# Editing a minibinder against a bacterial carboxymuconolactone decarboxylase-like protein

A surface that mixes aromatic rings with amides and charged groups poses a chemical problem. A binder gains by covering the oily patches, but any polar group that it buries loses water and needs a new partner. This was the problem on a largely helical site of the target, a bacterial carboxymuconolactone decarboxylase-like domain-containing protein.

Target sequence: MSQRINAFAIGNKAVNALHNMGFQVQNSSLDNSFLELIYFRVSQMNGCAFCLDMHSKELRAKGETEQRIFLVSAWRECSFYTDKEKAGLLWAETLTALSGKEVNDEIYSQVSHHFSETEMVDLTMAVIAINSYNRINIAFGADVGAYQVSEKA

Starting minibinder, 77 residues: MKSEEERLKEFQEIMELMQEFVRKNPERAKKLAKKMPDIMLYASMQNGDPDEYIEKELPNDPAAQELIKAIREIKSR

This is the structural model for those sequences.
């Protein structure tokens, strides 16, 4: 599938602001392996093929097991995600599938027990960032399957 | 060691260089987009090195080499 529009090539200032936000989230106090898991799960929910290719490969490069990657959509039934990971996944799913739903006190309490106030804001912004990138890549298309993880020692 | 503010400023400078390059070099930009629709997405979400990606995808390209050099000078400050 060929790309429809290269939003970056247009030089869009709002896209630049999204990149600044994504950079800030990536360099926050949240663990990068945890963020990758969140990015992957949200990308599953939105059906973003490029983002799934990217984040699954980045998860594997960070040592993530095939089992945890393949089963993360059913994380509620699995014993091999930490309580903090499950809280983050709950938050990510809640904020991604908001139509007709509430973010009630029970959900908020379940999630916020595992994160500082700063981490809660960073996690929320991470979820917003990946949803935004998913939407851009879906709307404008991308070649899928060719993503390559950076070579590291 | 670089502070958070210095790293953000560095990222923004690299992004400005990338946008200028893409604006001035549309065919090269198209080649770069084949595997990575937005190279700054890679740089932001993975702390990726855009200069390494450019070097790999546009080998021996003089305009790309100028951009790579500029990015590496920013990173080395």
């Amino acid at each position: 599938m060929s790309q429809r529009i290269n939003a970056f090539a247009i030089g869009n200032k709002a896209v630049n602001a999204l990149h600044n936000m994504g950079f800030q989230v990536q360099n926050s106090s949240l663990d990068n392996s945890f963020l990758e898991l969140i990015y992957f799960r949200v990308s599953q929910m939105n059906g973003c093929a490029f983002c799934l290719d990217m984040h699954s490969k980045e998860l594997r490069a960070k040592g993530e097991t095939e089992q945890r990657i393949f089963l993360v959509s059913a994380w509620r039934e699995c014993s091999f995600y930490t309580d903090k990971e499950k809280a983050g996944l709950l938050w990510a799913e809640t904020l991604t599938a908001l139509s007709g739903k509430e973010v009630n006190d029970e959900i908020y309490s379940q999630v916020s027990h595992h994160f500082s106030e700063t981490e809660m804001v960073d996690l929320t912004m991470a979820v917003i960032a990946i949803n935004s990138y998913n939407r851009i890549n879906i709307a404008f298309g991308a070649d899928v399957g060719a993503y390559q993880v950076s070579e590291k020692a | 060691m670089k502070s958070e503010e210095e790293r953000l400023k560095e990222f923004q400078e690299i992004m400005e260089l990338m946008q200028e390059f893409v604006r001035k070099n549309p065919e090269r930009a198209k080649k770069l987009a084949k595997k990575m629709p937005d190279i700054m997405l890679y740089a932001s979400m993975q702390n990726g090195d855009p200069d390494e990606y450019i070097e790999k995808e546009l080998p021996n390209d003089p305009a790309a080499q100028e951009l790579i050099k500029a990015i590496r000078e920013i990173k080395s400050r």

All structures and binding effects were computed, not measured. Each mutant was made from the running best, initially the starting design, and compared with it.

## Proline in place of Met36

Proline in place of Met36 in the binder was predicted to weaken binding greatly. The methionine had reached from a loop to the target's Phe50 and Tyr147, whereas the mutant could not be placed reliably. Proline may have both removed that packing and constrained the loop. Met36 stayed.

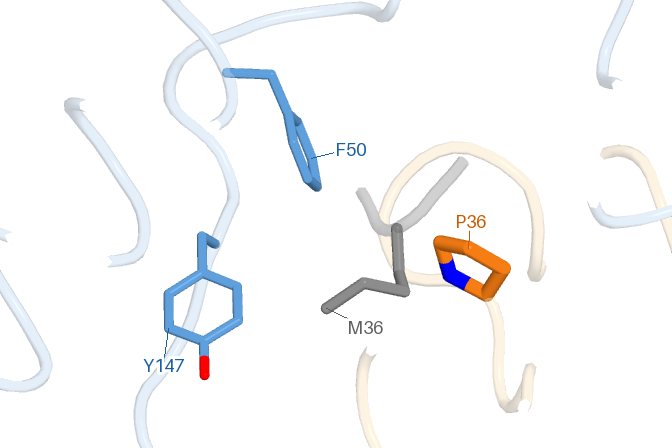
Proline in place of Met36, with the old side chain gray, the new one orange, and target residues Phe50 and Tyr147 blue. Here and below, any dashes link polar atoms that lie close in one sampled model; some don't hold up in repeat predictions, and the text doesn't count them.

## Methionine in place of Leu41

Judged against the running best, methionine in place of Leu41 improved predicted binding. Both side chains, on the binder's third helix, lay against the target's Met54 and Tyr133, so the contacts alone did not explain the gain. An unbranched, flexible chain perhaps fitted the space better. This mutant became the running best.

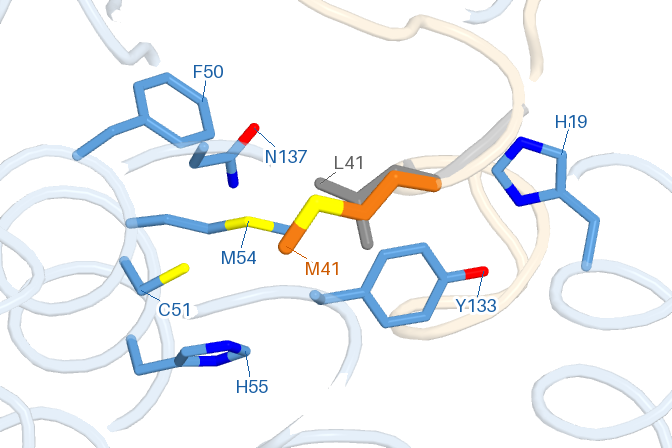
Methionine in place of Leu41, with target residues Phe50, Met54 and Tyr133.

## Glycine in place of Asn47

For glycine in place of Asn47, the computed outcome was essentially flat. This loop position lost its hydrogen bond to the target's Asn27 and only grazed target Gln26. New hydrogen bonds, from binder Lys35 to target Gln148 and from the backbone of binder Pro37 to target Gln3, may have compensated. The edit was not kept.

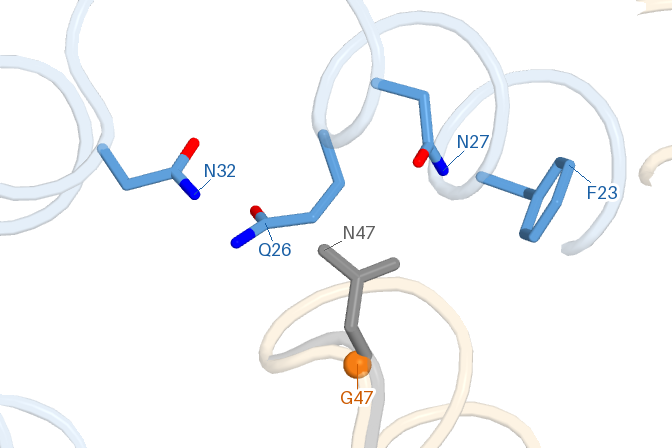
Glycine in place of Asn47, with target residues Gln26 and Asn27.

## Glutamate in place of Leu8

With glutamate in place of Leu8, the binder was modelled as binding far more loosely. The leucine, on the first helix, had covered the target's Phe23, while glutamate made a hydrogen bond to target Gln24 instead. That bond probably could not repay the loss of nonpolar contact with the ring. Leu8 was retained.

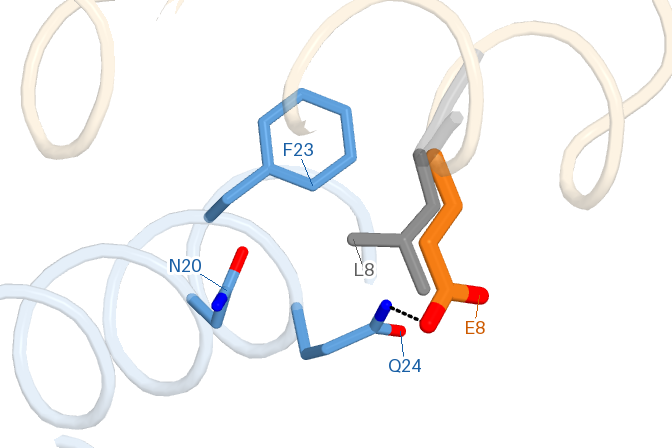
Glutamate in place of Leu8, with target residues Asn20, Phe23 and Gln24.

## Aspartate in place of Gln19

Once aspartate stood in place of Gln19, binding was expected to fall sharply. From the first helix, glutamine had rested on the target's Phe8 and hydrogen-bonded to both its backbone and target Asn16. Aspartate kept only the Asn16 bond, plausibly because it is shorter and has no amide to donate a hydrogen bond. The edit was dropped.

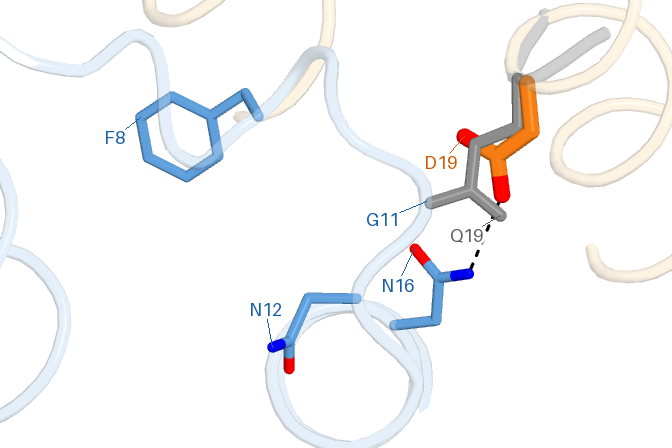
Aspartate in place of Gln19, with target residues Phe8 and Asn16.

## Glycine in place of Gln19, phenylalanine in place of Val22

Glycine in place of Gln19 and phenylalanine in place of Val22 together weakened predicted binding greatly. Glycine gave up the glutamine's hydrogen bonds and scarcely reached the target's Gly11. Valine had touched target Phe8 and Ala9, but the larger ring met only Ala9. Both edits withdrew contact from Phe8, so neither could be blamed alone, and neither was kept.

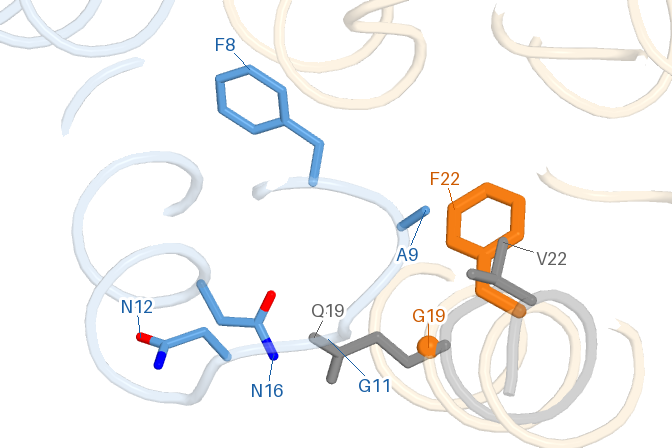
Glycine in place of Gln19 and phenylalanine in place of Val22, with target residues Phe8, Ala9, Gly11 and Asn16.

## Arginine in place of Gln46

Compared with the running best, arginine in place of Gln46 gave much poorer predicted binding. On the third helix, glutamine had hydrogen-bonded to the target's Glu36 and leaned on its Glu58. Arginine lost the Glu36 bond but touched target Met54 and formed a salt bridge with Glu58. These contacts did not explain so large a loss, although confining a long, charged side chain can be costly. The running best stood.

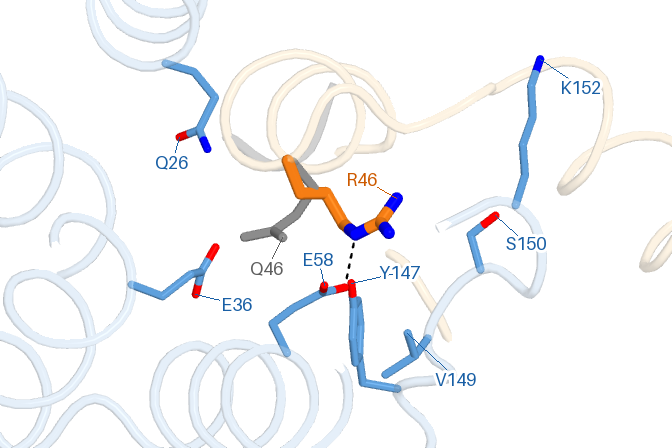
Arginine in place of Gln46, with target residues Glu36 and Glu58.

## Glutamine in place of Met41

The computed result for glutamine in place of Met41 was about level with the running best. Glutamine stayed against the target's Tyr133 and traded contact with its Met54 for a hydrogen bond to its Asn137. Glutamine and methionine have similar reach, which suggested that shape mattered more here than oiliness. Met41 remained.

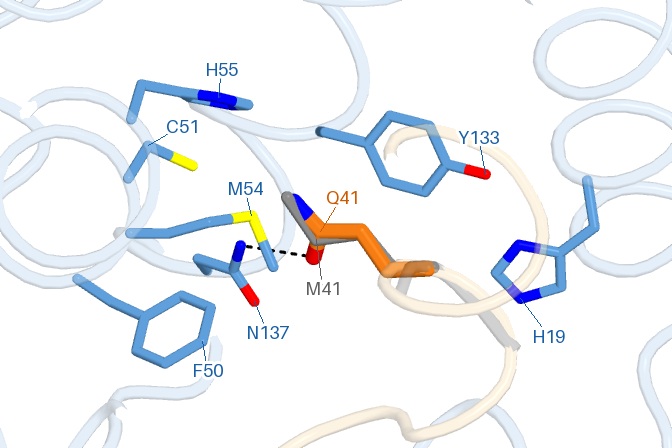
Glutamine in place of Met41, with target residues Met54, Tyr133 and Asn137.

## Alanine in place of Ser44, valine in place of Gln46

With alanine in place of Ser44 and valine in place of Gln46, the binder was predicted to hold the target more tightly. In the running best, serine had touched only the target's His19, while alanine also met its Gly22 and Phe23. Valine gave up the bond to target Glu36, kept contact with Glu58 and added Met54. Elsewhere, hydrogen bonds joined the backbone of binder Pro37 to target Gln3, and binder Glu52 to target Ser150.

Compact nonpolar side chains may have seated the third helix more snugly, though this mutant could not divide the credit. Both edits entered the running best.

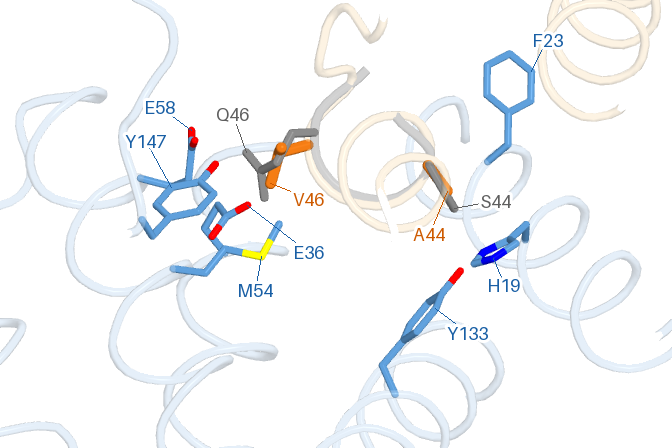
Alanine in place of Ser44 and valine in place of Gln46, with target residues His19, Phe23, Met54 and Glu58.

## Serine in place of Ala44, glycine in place of Asn47

With serine in place of Ala44 and glycine in place of Asn47, binding was expected to stay about level. Serine kept alanine's contacts and added a hydrogen bond to the target's Tyr133, while glycine again lost the bond to target Asn27. Since glycine alone had been neutral, this hinted that binder Val46 mattered more than Ala44 in the preceding gain, although the present edits could have offset each other. Neither was carried forward.

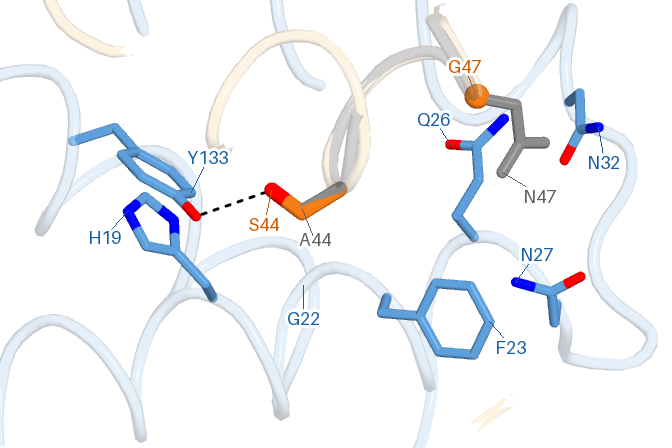
Serine in place of Ala44 and glycine in place of Asn47, with target residues His19, Phe23, Asn27 and Tyr133.

## Asparagine in place of Ala33, tryptophan in place of Asp38

Asparagine in place of Ala33 and tryptophan in place of Asp38 severely weakened modelled binding. Position 33, on the second helix, merely brushed the target's Gln3 either way. The loop aspartate had touched target Phe8 and hydrogen-bonded to His19, whereas tryptophan lay against target Phe50 and Tyr133. Binder Met36 lost its hold on target Phe50 and Tyr147, suggesting that the bulky ring rearranged the interface, though its effect was not isolated. Both edits were discarded.

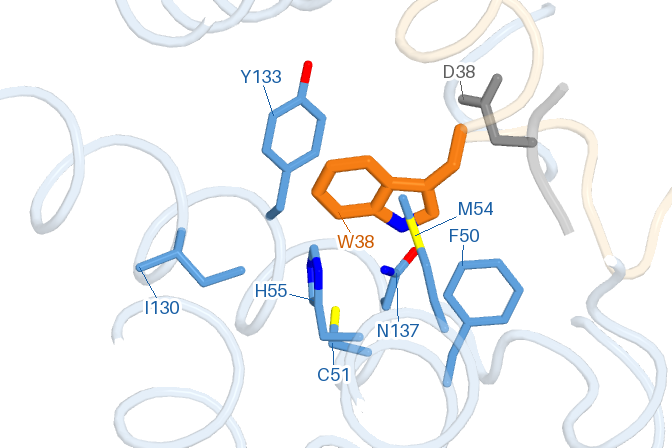
Tryptophan in place of Asp38, with the old binder laid onto the new pose, near target residues Phe50, Met54 and Tyr133.

## Leucine in place of Gln19, asparagine in place of Glu52

Against the running best, leucine in place of Gln19 with asparagine in place of Glu52 diminished predicted binding. Leucine still met the target's Phe8 but could not make glutamine's hydrogen bonds. On the fourth helix, asparagine lost glutamate's bond to target Ser150 and its contact with Lys152. Either loss could have contributed, and the pair was set aside.

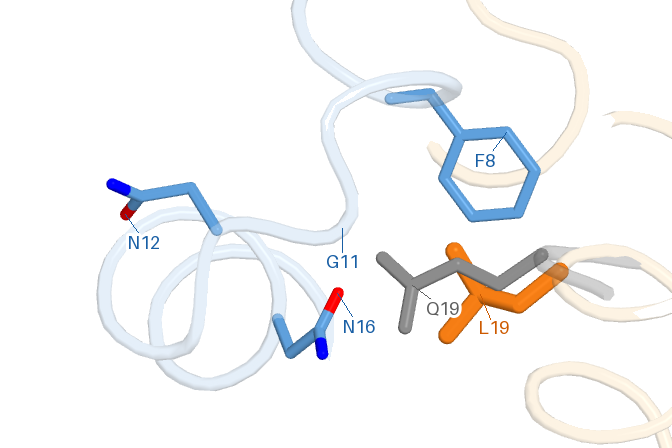
Leucine in place of Gln19, with target residues Phe8, Gly11 and Asn16.

## Isoleucine in place of Asp38

The computed outcome for isoleucine in place of Asp38 was strongly negative. The side chain left the target's Phe8 and His19 for its Phe50 and Tyr147, and binder Met15 and Met18 also came away from Phe8. As with tryptophan, a nonpolar replacement accompanied a shifted pose, so aspartate's bond to target His19 may have helped align the binder. Asp38 stayed.

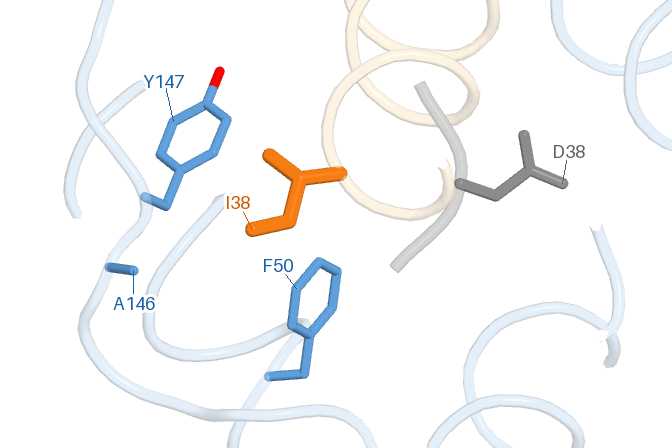
Isoleucine in place of Asp38, with the old binder laid onto the new pose, near target residues Phe50, Ala146 and Tyr147.

## Methionine in place of Lys35, tryptophan in place of Met36

Given methionine in place of Lys35 and tryptophan in place of Met36, the binder was predicted to bind more loosely. Lysine had touched the target's Ala146 and hydrogen-bonded to its Gln148, but methionine found no lasting partner. Position 36 moved from target Phe50, Met54 and Tyr147 to Phe8 and Ala9, bonding to the Phe8 backbone. Binder Met15 and Met18 lost Phe8, so the new contacts apparently came at the expense of old ones. Neither edit was kept.

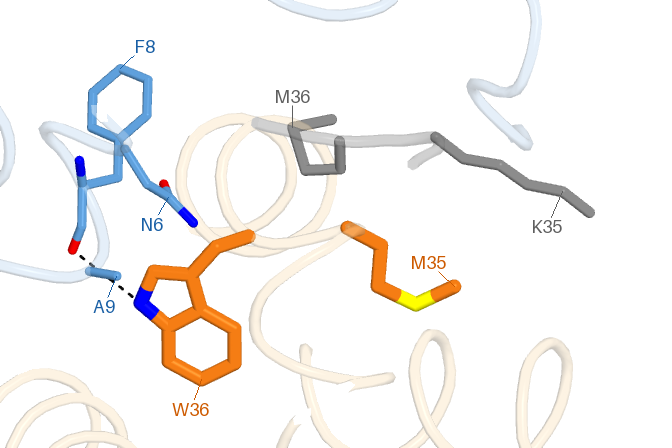
Methionine in place of Lys35 and tryptophan in place of Met36, with the old binder laid onto the new pose, near target residues Asn6, Phe8 and Ala9.

## Glutamine in place of Met41, lysine in place of Tyr42

With glutamine in place of Met41 and lysine in place of Tyr42, binding was expected to drop steeply. Methionine had contacted the target's Phe50, Met54 and Tyr133, and tyrosine its Tyr147, but the mutant had no dependable pose. Glutamine had been tolerated earlier, which cast suspicion on the lysine without proving it responsible. The running best was unchanged.

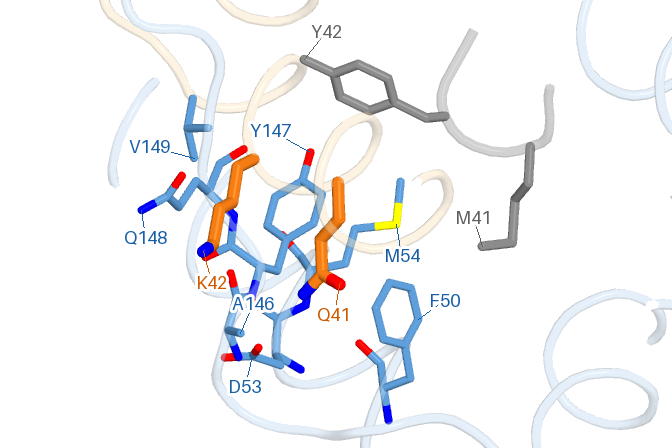
Glutamine in place of Met41 and lysine in place of Tyr42, laid onto the earlier design's pose, near target residues Phe50, Met54 and Tyr147.

## Leucine in place of Phe11, asparagine in place of Asp49

Leucine in place of Phe11 and asparagine in place of Asp49 greatly weakened predicted binding. No trustworthy arrangement of the complex emerged. The phenylalanine, on the first helix, had spanned the target's His19 and Phe23, while the loop aspartate had no consistent target contact. Losing the ring seemed the likelier cause, although the aspartate might have supported the binder's own fold. Both original residues stayed.

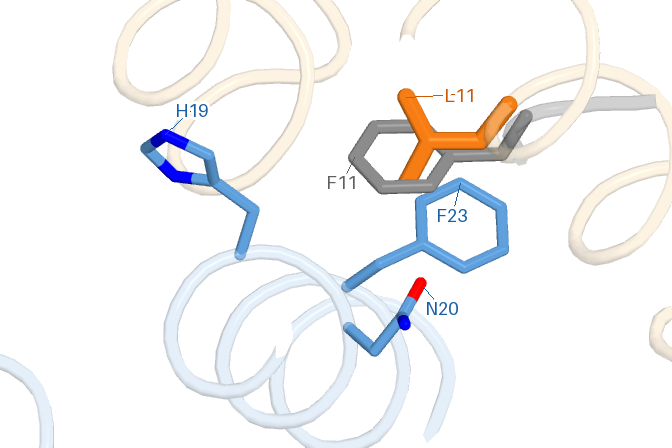
Leucine in place of Phe11, with target residues His19, Asn20 and Phe23.

## Glycine in place of Leu8, asparagine in place of Lys35

Relative to the running best, glycine in place of Leu8 with asparagine in place of Lys35 gave far weaker modelled binding. Glycine hardly reached the target's Phe23 and Gln24, which leucine had covered, and may also have loosened the helix. Asparagine kept contact with target Ala146 but lost the bond to Gln148. The effects could not be separated, and the pair was dropped.

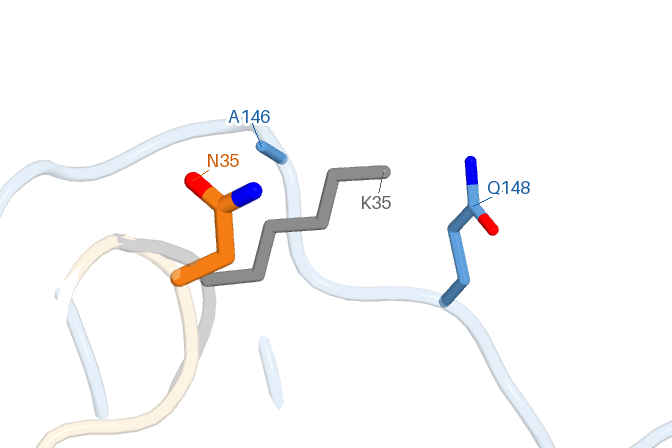
Asparagine in place of Lys35, with target residues Ala146 and Gln148.

## Leucine in place of Met45

For leucine in place of Met45, the computed outcome was negative. This third-helix position kept its backbone hydrogen bond to the target's Gln26 and its contacts with target Tyr39 and Tyr133, but exchanged Ile130 for His55. Branched leucine probably lacked the reach to Ile130. Met45 was retained.

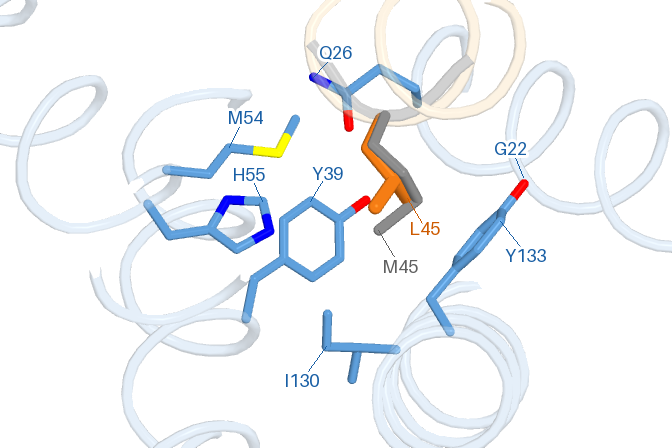
Leucine in place of Met45, with target residues Tyr39, His55, Ile130 and Tyr133.

## What the target wanted from a binder

The best design carried methionine in place of Leu41, alanine in place of Ser44 and valine in place of Gln46. It was predicted to bind far better than the start, with a confidently modelled interface.

Final sequence: MKSEEERLKEFQEIMELMQEFVRKNPERAKKLAKKMPDIMMYAAMVNGDPDEYIEKELPNDPAAQELIKAIREIKSR

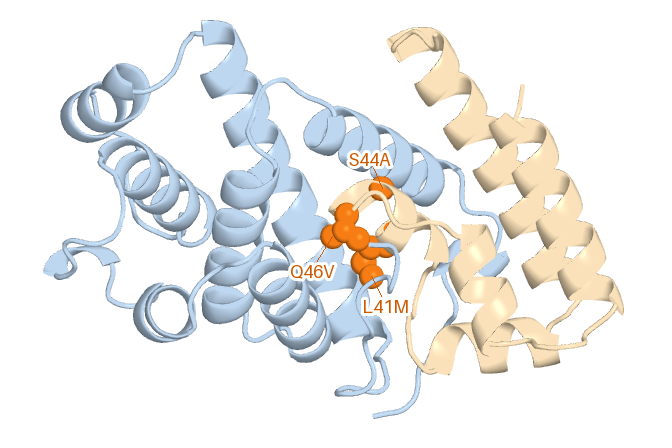
The whole final complex, with the target pale blue, the binder pale orange and the side chains that differ from the start as orange spheres.

On the binder's first helix, the predictions favored nonpolar cover for the target's Phe23, supplied by Leu8 and probably Phe11. They also favored binder Gln19, an amide long enough to bond to both the target's Asn16 and its Phe8 backbone. In the binder's loop, they favored flexible Met36 against target Phe50 and Tyr147, and small, polar Asp38 beside target His19.

On the third helix, the predictions favored long, flexible side chains around target Tyr133: methionine or glutamine at position 41, and methionine at 45. A small residue suited position 44 alongside valine at 46, and the ring of binder Tyr42 appeared worth keeping against target Tyr147.

The choices predicted to be worth avoiding were glutamate at binder position 8, aspartate at 19, proline at 36, bulky nonpolar groups at 38, leucine at 41 or 45, and arginine at 46. A new hydrogen bond or salt bridge was no assurance of better predicted binding when it displaced an existing contact.